Target, dynein axonemal light chain 1 from Hexamitidae: MSKATSCKDAIKAWAAKTGQKPEEAEVIKLFYQFPPIERMDASLSTLKGCVHLSLSSNNIDRIAGLNSLPNLKILSLGRNLIKRIEGLDGVKDTLEQLWISYNMIEKLAPLISLKRLRCLFIGNNLIASFGEVERLAELPDLQELVLIGNPLHQQHASTGNWRREVVRRLPGLKKLDGLPVTDDDRE

Starting binder, a nanobody: QVQLQESGGGLVQAGGSLRLSCAASGRPISKYSMGWYRQAPGKEREFVATINRYGSTDYADSVKGRFTISRDNAKNTVYLQMNSLKPEDTAVYYCAASEDELSSSIRSERYFDYWGQGTQVTVSS

Backbone model:
Amino acid sequence: MSKATSCKDAIKAWAAKTGQKPEEAEVIKLFYQFPPIERMDASLSTLKGCVHLSLSSNNIDRIAGLNSLPNLKILSLGRNLIKRIEGLDGVKDTLEQLWISYNMIEKLAPLISLKRLRCLFIGNNLIASFGEVERLAELPDLQELVLIGNPLHQQHASTGNWRREVVRRLPGLKKLDGLPVTDDDRE
Amino acid sequence: QVQLQESGGGLVQAGGSLRLSCAASGRPISKYSMGWYRQAPGKEREFVATINRYGSTDYADSVKGRFTISRDNAKNTVYLQMNSLKPEDTAVYYCAASEDELSSSIRSERYFDYWGQGTQVTVSS
């Protein structure tokens, strides 16, 4: 009962359920394992064809095991126990979207190596300063950002200037918190 | 496990309107990205519209400006308002939900995990 589902066993169960070969599949969904996955490990690097990997709604507290995923563009880690962005160097040349809402992340600087990142969903985390948001300006392709539900958003939601303050620091942004960036947000 | 049930389909003349509803049970739709897809006879299922958990929407070019997707989390229901209907809109319309938090740019049905039974929309000329 207390034993977590390993990534290896989750992949094996997924393959049995879908009839697909894990090393060739483009979309692999390992969300909501029972018992939840606690550790990402090297078995994930066997997923050579994977374009979209989902590990959402587990008990993962450390990003790891992604050293050899040459095609990965979309990584979903929402609703886990992650405190730090790390372990993404192996996918930095391909990753376009990171969906990591409902975690415990405070620092965004580690994301700057993800030069292909277009979409970052990081709502309901622990981001508390615009100093962290400013680091995202180093991401040349970032277009879509979700920050709602972080302490920073909660501190500024009633002031009427939340969107303007984010967009001032990230002028290339196209969508914020689900809504298109407008001319009013840019002033 | 969420279960989805579409309703509101029917026969309508070209230029008319219909509103489709997708009632969810089992789990709150506030936890899902939602979408509408359609399948005409002899055709593959195609993307119509999506709405993610934050309210961001996307539409197929063929329906943009005529169709509106919306969600009412309190009623656990997703809607598709279809205006200015054309005969080529004739299809079975399916509601879908994704366990993952999806960006609005995701259109492929492979990202959706739960599907309704479908409701027929027939647009006569």
């Amino acid at each position: 009962m207390s034993k977590a589902t390993s990534c290896k066993d989750a992949i094996k169960a997924w393959a049995a359920k879908t009839g697909q070969k894990p090393e060739e599949a483009e979309v692999i969904k390992l969300f909501y394992q029972f018992p939840p996955i606690e550790r990402m490990d090297a078995s994930l690097s066997t997923l050579k064809g994977c374009v979209h990997l989902s590990l959402s709604s587990n008990n993962i507290d450390r990003i790891a095991g992604l050293n050899s995923l040459p095609n990965l563009k979309i990584l979903s880690l929402g609703r886990n126990l992650i405190k730090r962005i790390e372990g993404l160097d192996g996918v930095k040349d391909t990753l376009e979207q990171l969906w990591i809402s409902y975690n415990m992340i405070e620092k965004l600087a580690p994301l700057i190596s993800l030069k292909r990142l277009r979409c970052l969903f990081i709502g309901n985390n622990l981001i508390a300063s615009f100093g962290e948001v400013e680091r995202l300006a180093e991401l040349p392709d970032l277009q879509e950002l979700v920050l709602i539900g972080n302490p920073l958003h909660q501190q500024h939601a009633s002031t009427g200037n939340w969107r303007r303050e984010v967009v001032r620091r990230l002028p290339g942004l196209k969508k914020l918190d689900g809504l298109p960036v407008t001319d009013d947000d840019r002033e | 496990q969420v279960q989805l049930q579409e309703s509101g389909g029917g026969l309508v003349q070209a230029g008319g309107s219909l509103r489709l509803s997708c009632a969810a049970s089992g789990r709150p739709i506030s936890k899902y990205s939602m979408g509408w897809y359609r399948q005409a006879p002899g055709k593959e299922r195609e993307f119509v519209a999506t709405i993610n958990r934050y309210g961001s929407t996307d539409y197929a070019d063929s329906v943009k400006g005529r169709f509106t997707i919306s969600r009412d989390n309190a009623k656990n229901t997703v809607y598709l308002q279809m205006n200015s209907l054309k005969p080529e809109d004739t299809a079975v319309y399916y509601c879908a939900a994704s366990e993952d938090e999806l960006s609005s740019s995701i259109r492929s049905e492979r990202y959706f995990d739960y599907w309704g039974q479908g409701t027929q929309v027939t647009v006569s000329s």

The site spans the target's strands and neighbouring loops, mixing aromatic residues such as F31, W99 and F121 with serines and charged side chains. The nanobody meets it mainly through CDR3. Numbering is sequential along each chain, not an antibody scheme. All structures and binding outcomes here are computed, and none comes from an experiment.

Q: Binder S103 hydrogen-bonds to target Q97 and rests against F121. Does S103L outperform the starting design?

A: No, it is predicted to underperform badly. No reliable pose emerges, perhaps because leucine adds bulk and lacks the bonding hydroxyl.

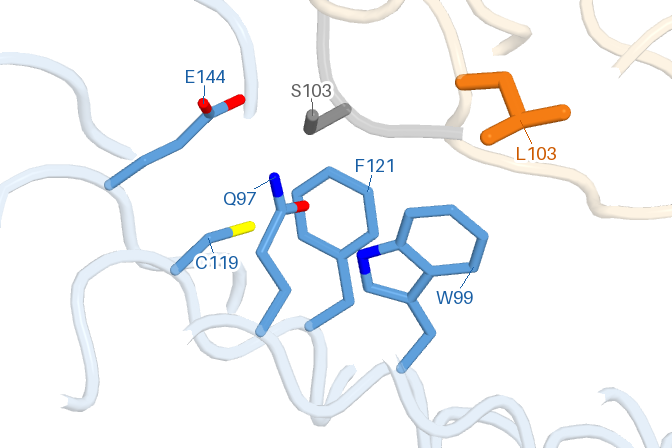
S103L overlaid on the earlier pose near target Q97 and F121, with the old side chain gray, the new one orange and target residues blue. Here and below, any dashes link polar atoms that lie close in one sampled model; only those that persist from model to model count as bonds in the text.

Q: Binder R27 lies against target Y32 and hydrogen-bonds to it. Would R27K, together with S103W at the serine bonded to target Q97, strengthen binding?

A: No, predicted binding weakens sharply, with no dependable placement. Crowding at 103 is plausible, but either replacement could be responsible.

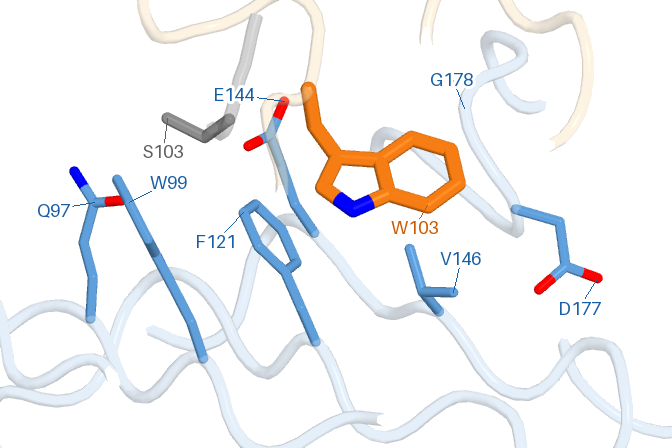
S103W near target Q97, W99 and F121.

Q: Binder E99 touches target F31, while binder D100 hydrogen-bonds to target S54, S56 and S76 and touches W99. Imagine E99K with D100N. How would affinity compare?

A: Modelled affinity is far lower, and the pose is uncertain. Losing two negative charges may matter, as may disturbing the serine bonds.

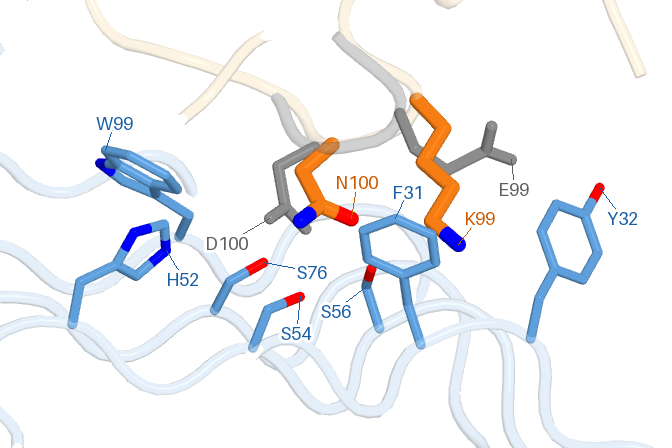
E99K and D100N overlaid on the earlier pose near target F31, S54, S56 and S76.

Q: Binder D113 forms a salt bridge with target K29 and touches F31. Verdict on D113W?

A: Strongly detrimental to predicted binding, with no trustworthy pose. Tryptophan cannot keep the salt bridge, which likely contributes.

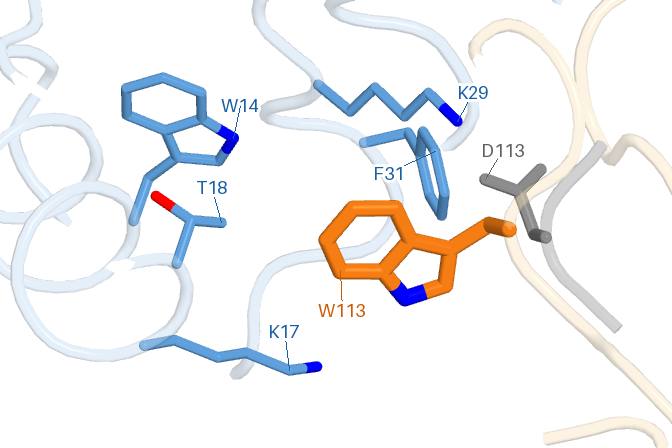
D113W near target K29 and F31.

Q: S103D puts a charge on the binder position that meets target Q97 and F121. Does it outperform the starting design?

A: No, it is predicted to underperform. Binder D103 finds no steady partner, the pose shifts, and CDR2 loses hydrogen bonds to target S101 and K175. Even a modestly sized acid seems a poor substitute for this serine.

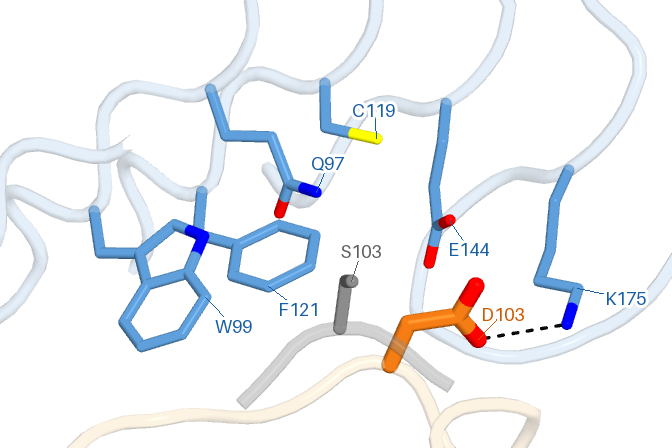
S103D near target Q97, F121 and E144.

Q: Binder Y111 lies against target V27 and H52, and its backbone hydrogen-bonds to target K29. Would Y111F strengthen binding?

A: Yes, predicted binding strengthens, making this the current lead. F111 keeps the backbone bond and the contact with target H52. Shedding the hydroxyl may suit this partly hydrophobic patch.

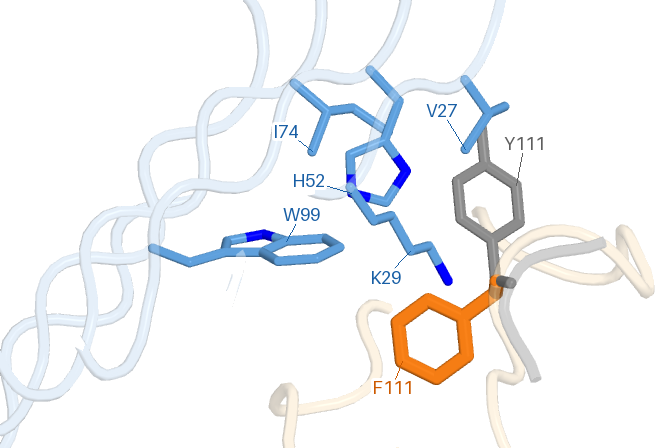
Y111F near target V27, K29 and H52.

Q: Neither binder K31 in CDR1 nor D58 in CDR2 steadily touches the target. With K31Y and D58N added, how would affinity compare?

A: Computed affinity is higher, and both carry forward. Binder Y31 now rests on target R79, while binder N58 remains without a partner. Binder E101 gains contact with target W99 and hydrogen bonds to the backbone of I100 and S101. A ring probably suits arginine better than another positive charge does, though neither replacement is tested alone.

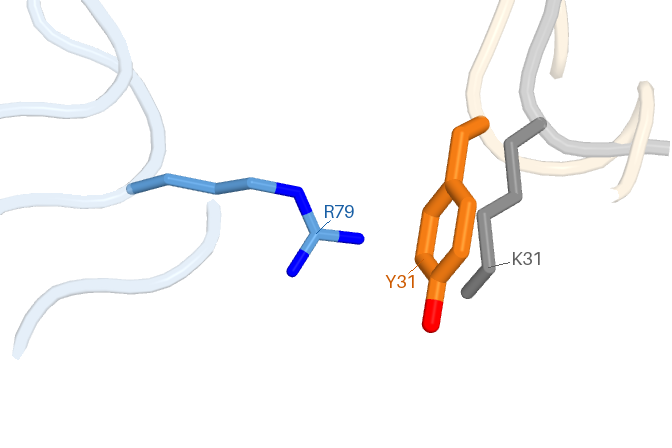
K31Y near target R79.

Q: Binder E101 hydrogen-bonds to target I100 and S101 and touches W99 and F121. Binder S104 hydrogen-bonds to target E144 and K175. Verdict on E101D with S104A?

A: Highly detrimental, by prediction. D101 keeps only target F121, and A104 just grazes target K175. The shorter acid probably cannot reach its partners, and alanine has no hydroxyl to offer.

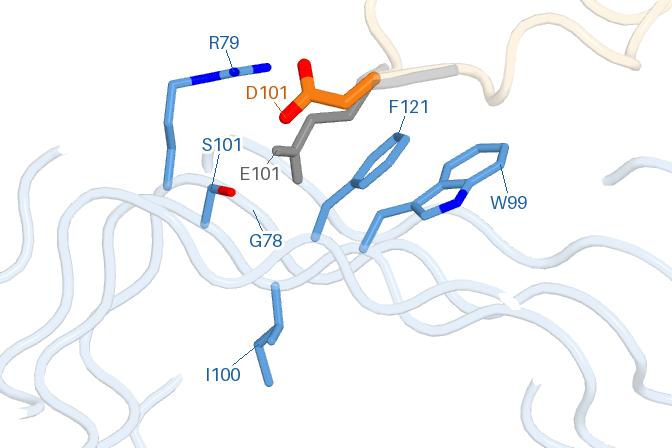
E101D near target I100, S101 and F121.

Q: Binder R53 sits near the similarly charged target R79. Binder F111 now nestles against target H52, I74 and W99. Does R53E with F111T outperform the current lead?

A: No, it is expected to fall far short. E53 has no steady contact, and T111 keeps only its backbone bond to target K29. Losing the ring's packing may outweigh any relief from repulsion.

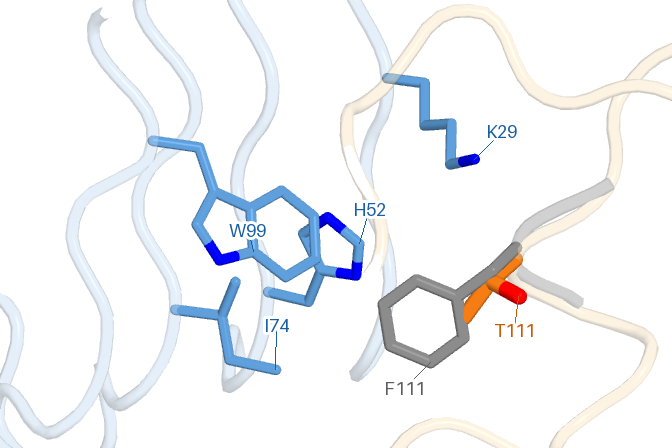
F111T near target K29, H52, I74 and W99.

Q: Binder Y54 in CDR2 hydrogen-bonds to target S101 and covers F121, V146 and I148. Would Y54M, with F111L at the ring beside target H52, strengthen binding?

A: No, modelled binding weakens greatly. The pose moves, M54 has no lasting contact, and L111 only brushes target K29. Hydrophobicity alone apparently cannot replace one or both rings.

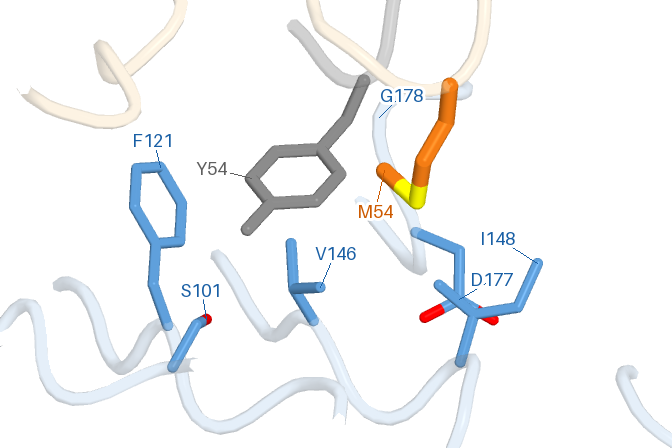
Y54M near target S101, F121, V146 and I148.

Q: Binder F112 only skims target K29. Imagine F112E together with Y54Q, at the tyrosine bonded to target S101. How would affinity compare?

A: Predicted affinity is much lower, and no convincing pose remains. Glutamine may lack the surface to cover the hydrophobic patch, though the new charge at 112 could also hurt.

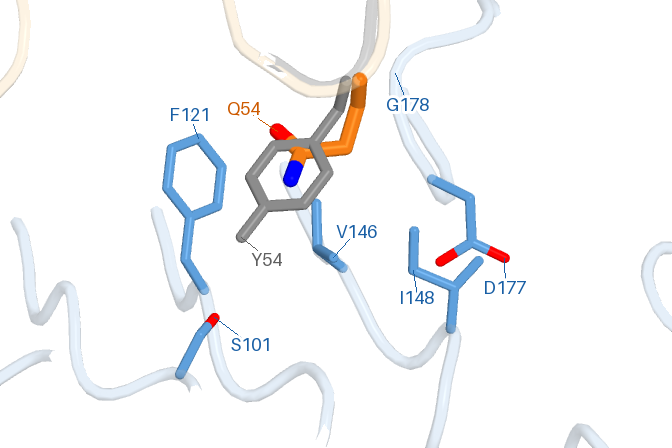
Y54Q overlaid on the earlier pose near target S101, F121, V146 and I148.

Q: Binder S104 bonds to target E144 and K175, and binder D113 pairs with target K29. Verdict on S104M with D113Y?

A: Severely detrimental to computed binding, and the binder cannot be placed reliably. Both replacements trade a compact polar group for bulk, probably sacrificing those interactions.

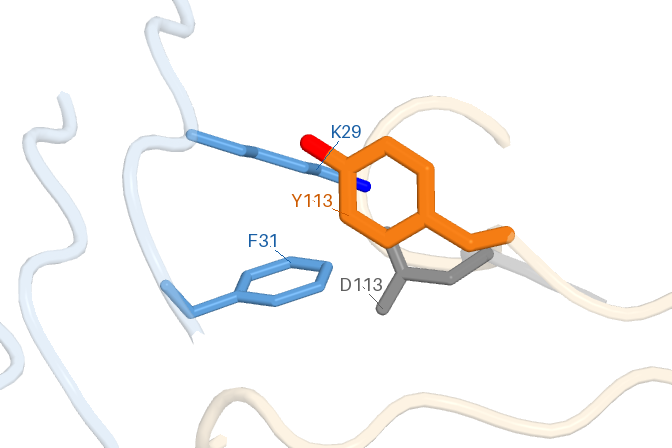
D113Y overlaid on the earlier pose near target K29 and F31.

Q: Binder Y31 rests on target R79, and binder S104 links target E144 and K175. Does Y31W with S104Y outperform the current lead?

A: No, it is predicted to underperform by a wide margin. W31 still meets target R79, but Y104 touches the serine's former partners without hydrogen bonds. Binder E101 and S103 also lose bonds, suggesting that added bulk disturbs CDR3.

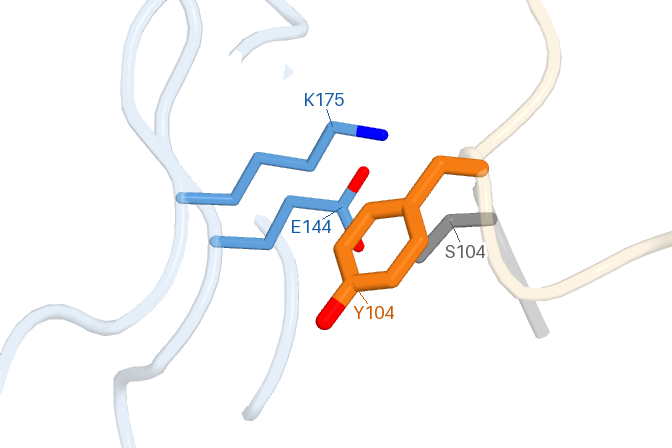
S104Y near target E144 and K175.

Q: Binder M34 in CDR1 has no steady target contact, and binder R53 in CDR2 lies near target R79. Would M34F with R53P strengthen binding?

A: Yes, predicted binding strengthens, and both join the current lead. Neither new residue steadily touches the target. Binder Y31 gains target Y102 and binder S103 gains target W99, while some other CDR3 contacts lapse. Removing the repulsion may help, but the contacts do not settle which replacement matters.

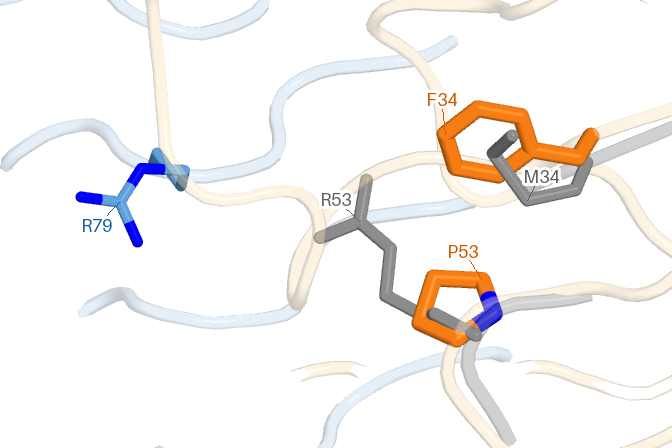
R53P and M34F, shown with target R79.

Q: Binder R110 forms a salt bridge with target E26 and touches V27. Imagine R110K alone. How would affinity compare?

A: Expected affinity is roughly unchanged, so R110 stays. Lysine keeps both contacts, suggesting that either long, positive side chain serves.

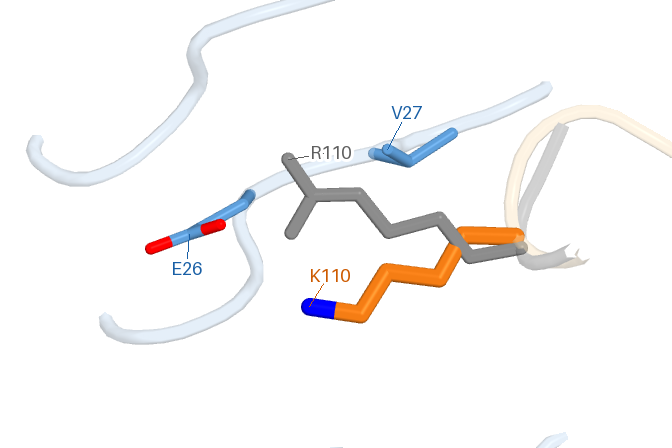
R110K near target E26 and V27.

Q: Binder E99 lies against target F31, and binder S104 hydrogen-bonds to target E144 and K175. Verdict on E99G with S104E?

A: Very detrimental in the prediction. G99 makes a backbone bond to target R79 but gives up F31. E104 forms a salt bridge with target K175 but approaches the negative E144. Repulsion, lost packing or a looser loop could each contribute.

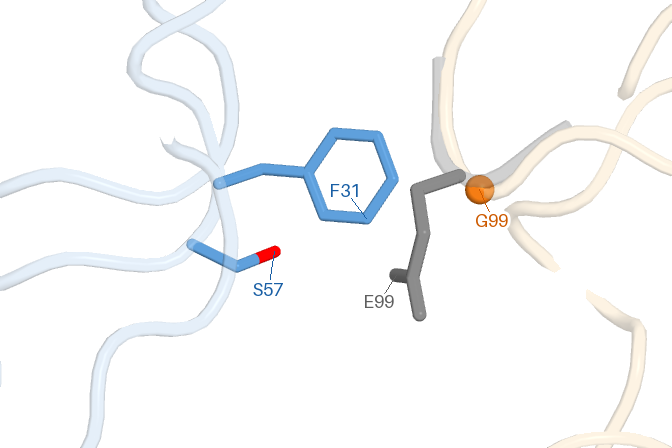
E99G near target F31 and S57.

The best design carries K31Y, M34F, R53P, D58N and Y111F, and is predicted to bind far better than the start, with a confidently modelled interface: QVQLQESGGGLVQAGGSLRLSCAASGRPISYYSFGWYRQAPGKEREFVATINPYGSTNYADSVKGRFTISRDNAKNTVYLQMNSLKPEDTAVYYCAASEDELSSSIRSERFFDYWGQGTQVTVSS

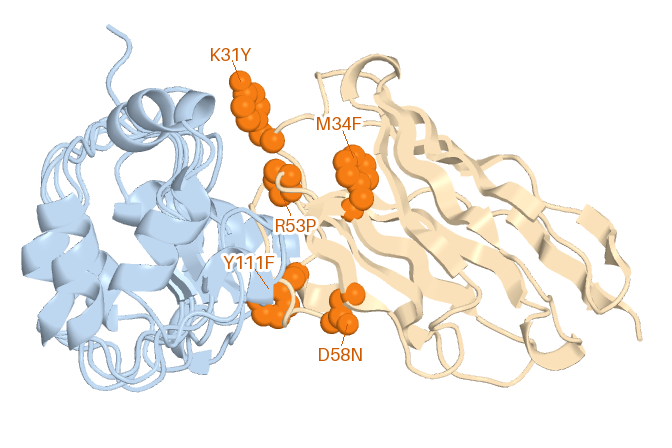
The final complex, with the target pale blue, the binder pale orange and side chains that differ from the start as orange spheres.

The predictions favor a CDR3 that keeps its polar contacts. Binder D100 engages target S54, S56 and S76, and binder E101 reaches target S101. Small hydroxyl side chains suit binder 103, facing target Q97, and 104, facing target E144 and K175. Binder L102 and I106 lie against target W99, though neither is varied. Complementary charges complete the loop, with an acid at binder 113 for target K29 and arginine or lysine at binder 110 for target E26.

They also favor aromatic rings around this core: binder Y54 over target F121, V146 and I148, and binder F111 against target H52 and I74. Near target R79, tyrosine at binder 31 and an uncharged residue at 53 look helpful, although each comes paired with another replacement. The changes to avoid, several likewise seen only in pairs, are bulk or negative charge at binder 103 and 104, shortening E101, removing the acids at 99, 100 or 113, and giving up the rings at 54 and 111.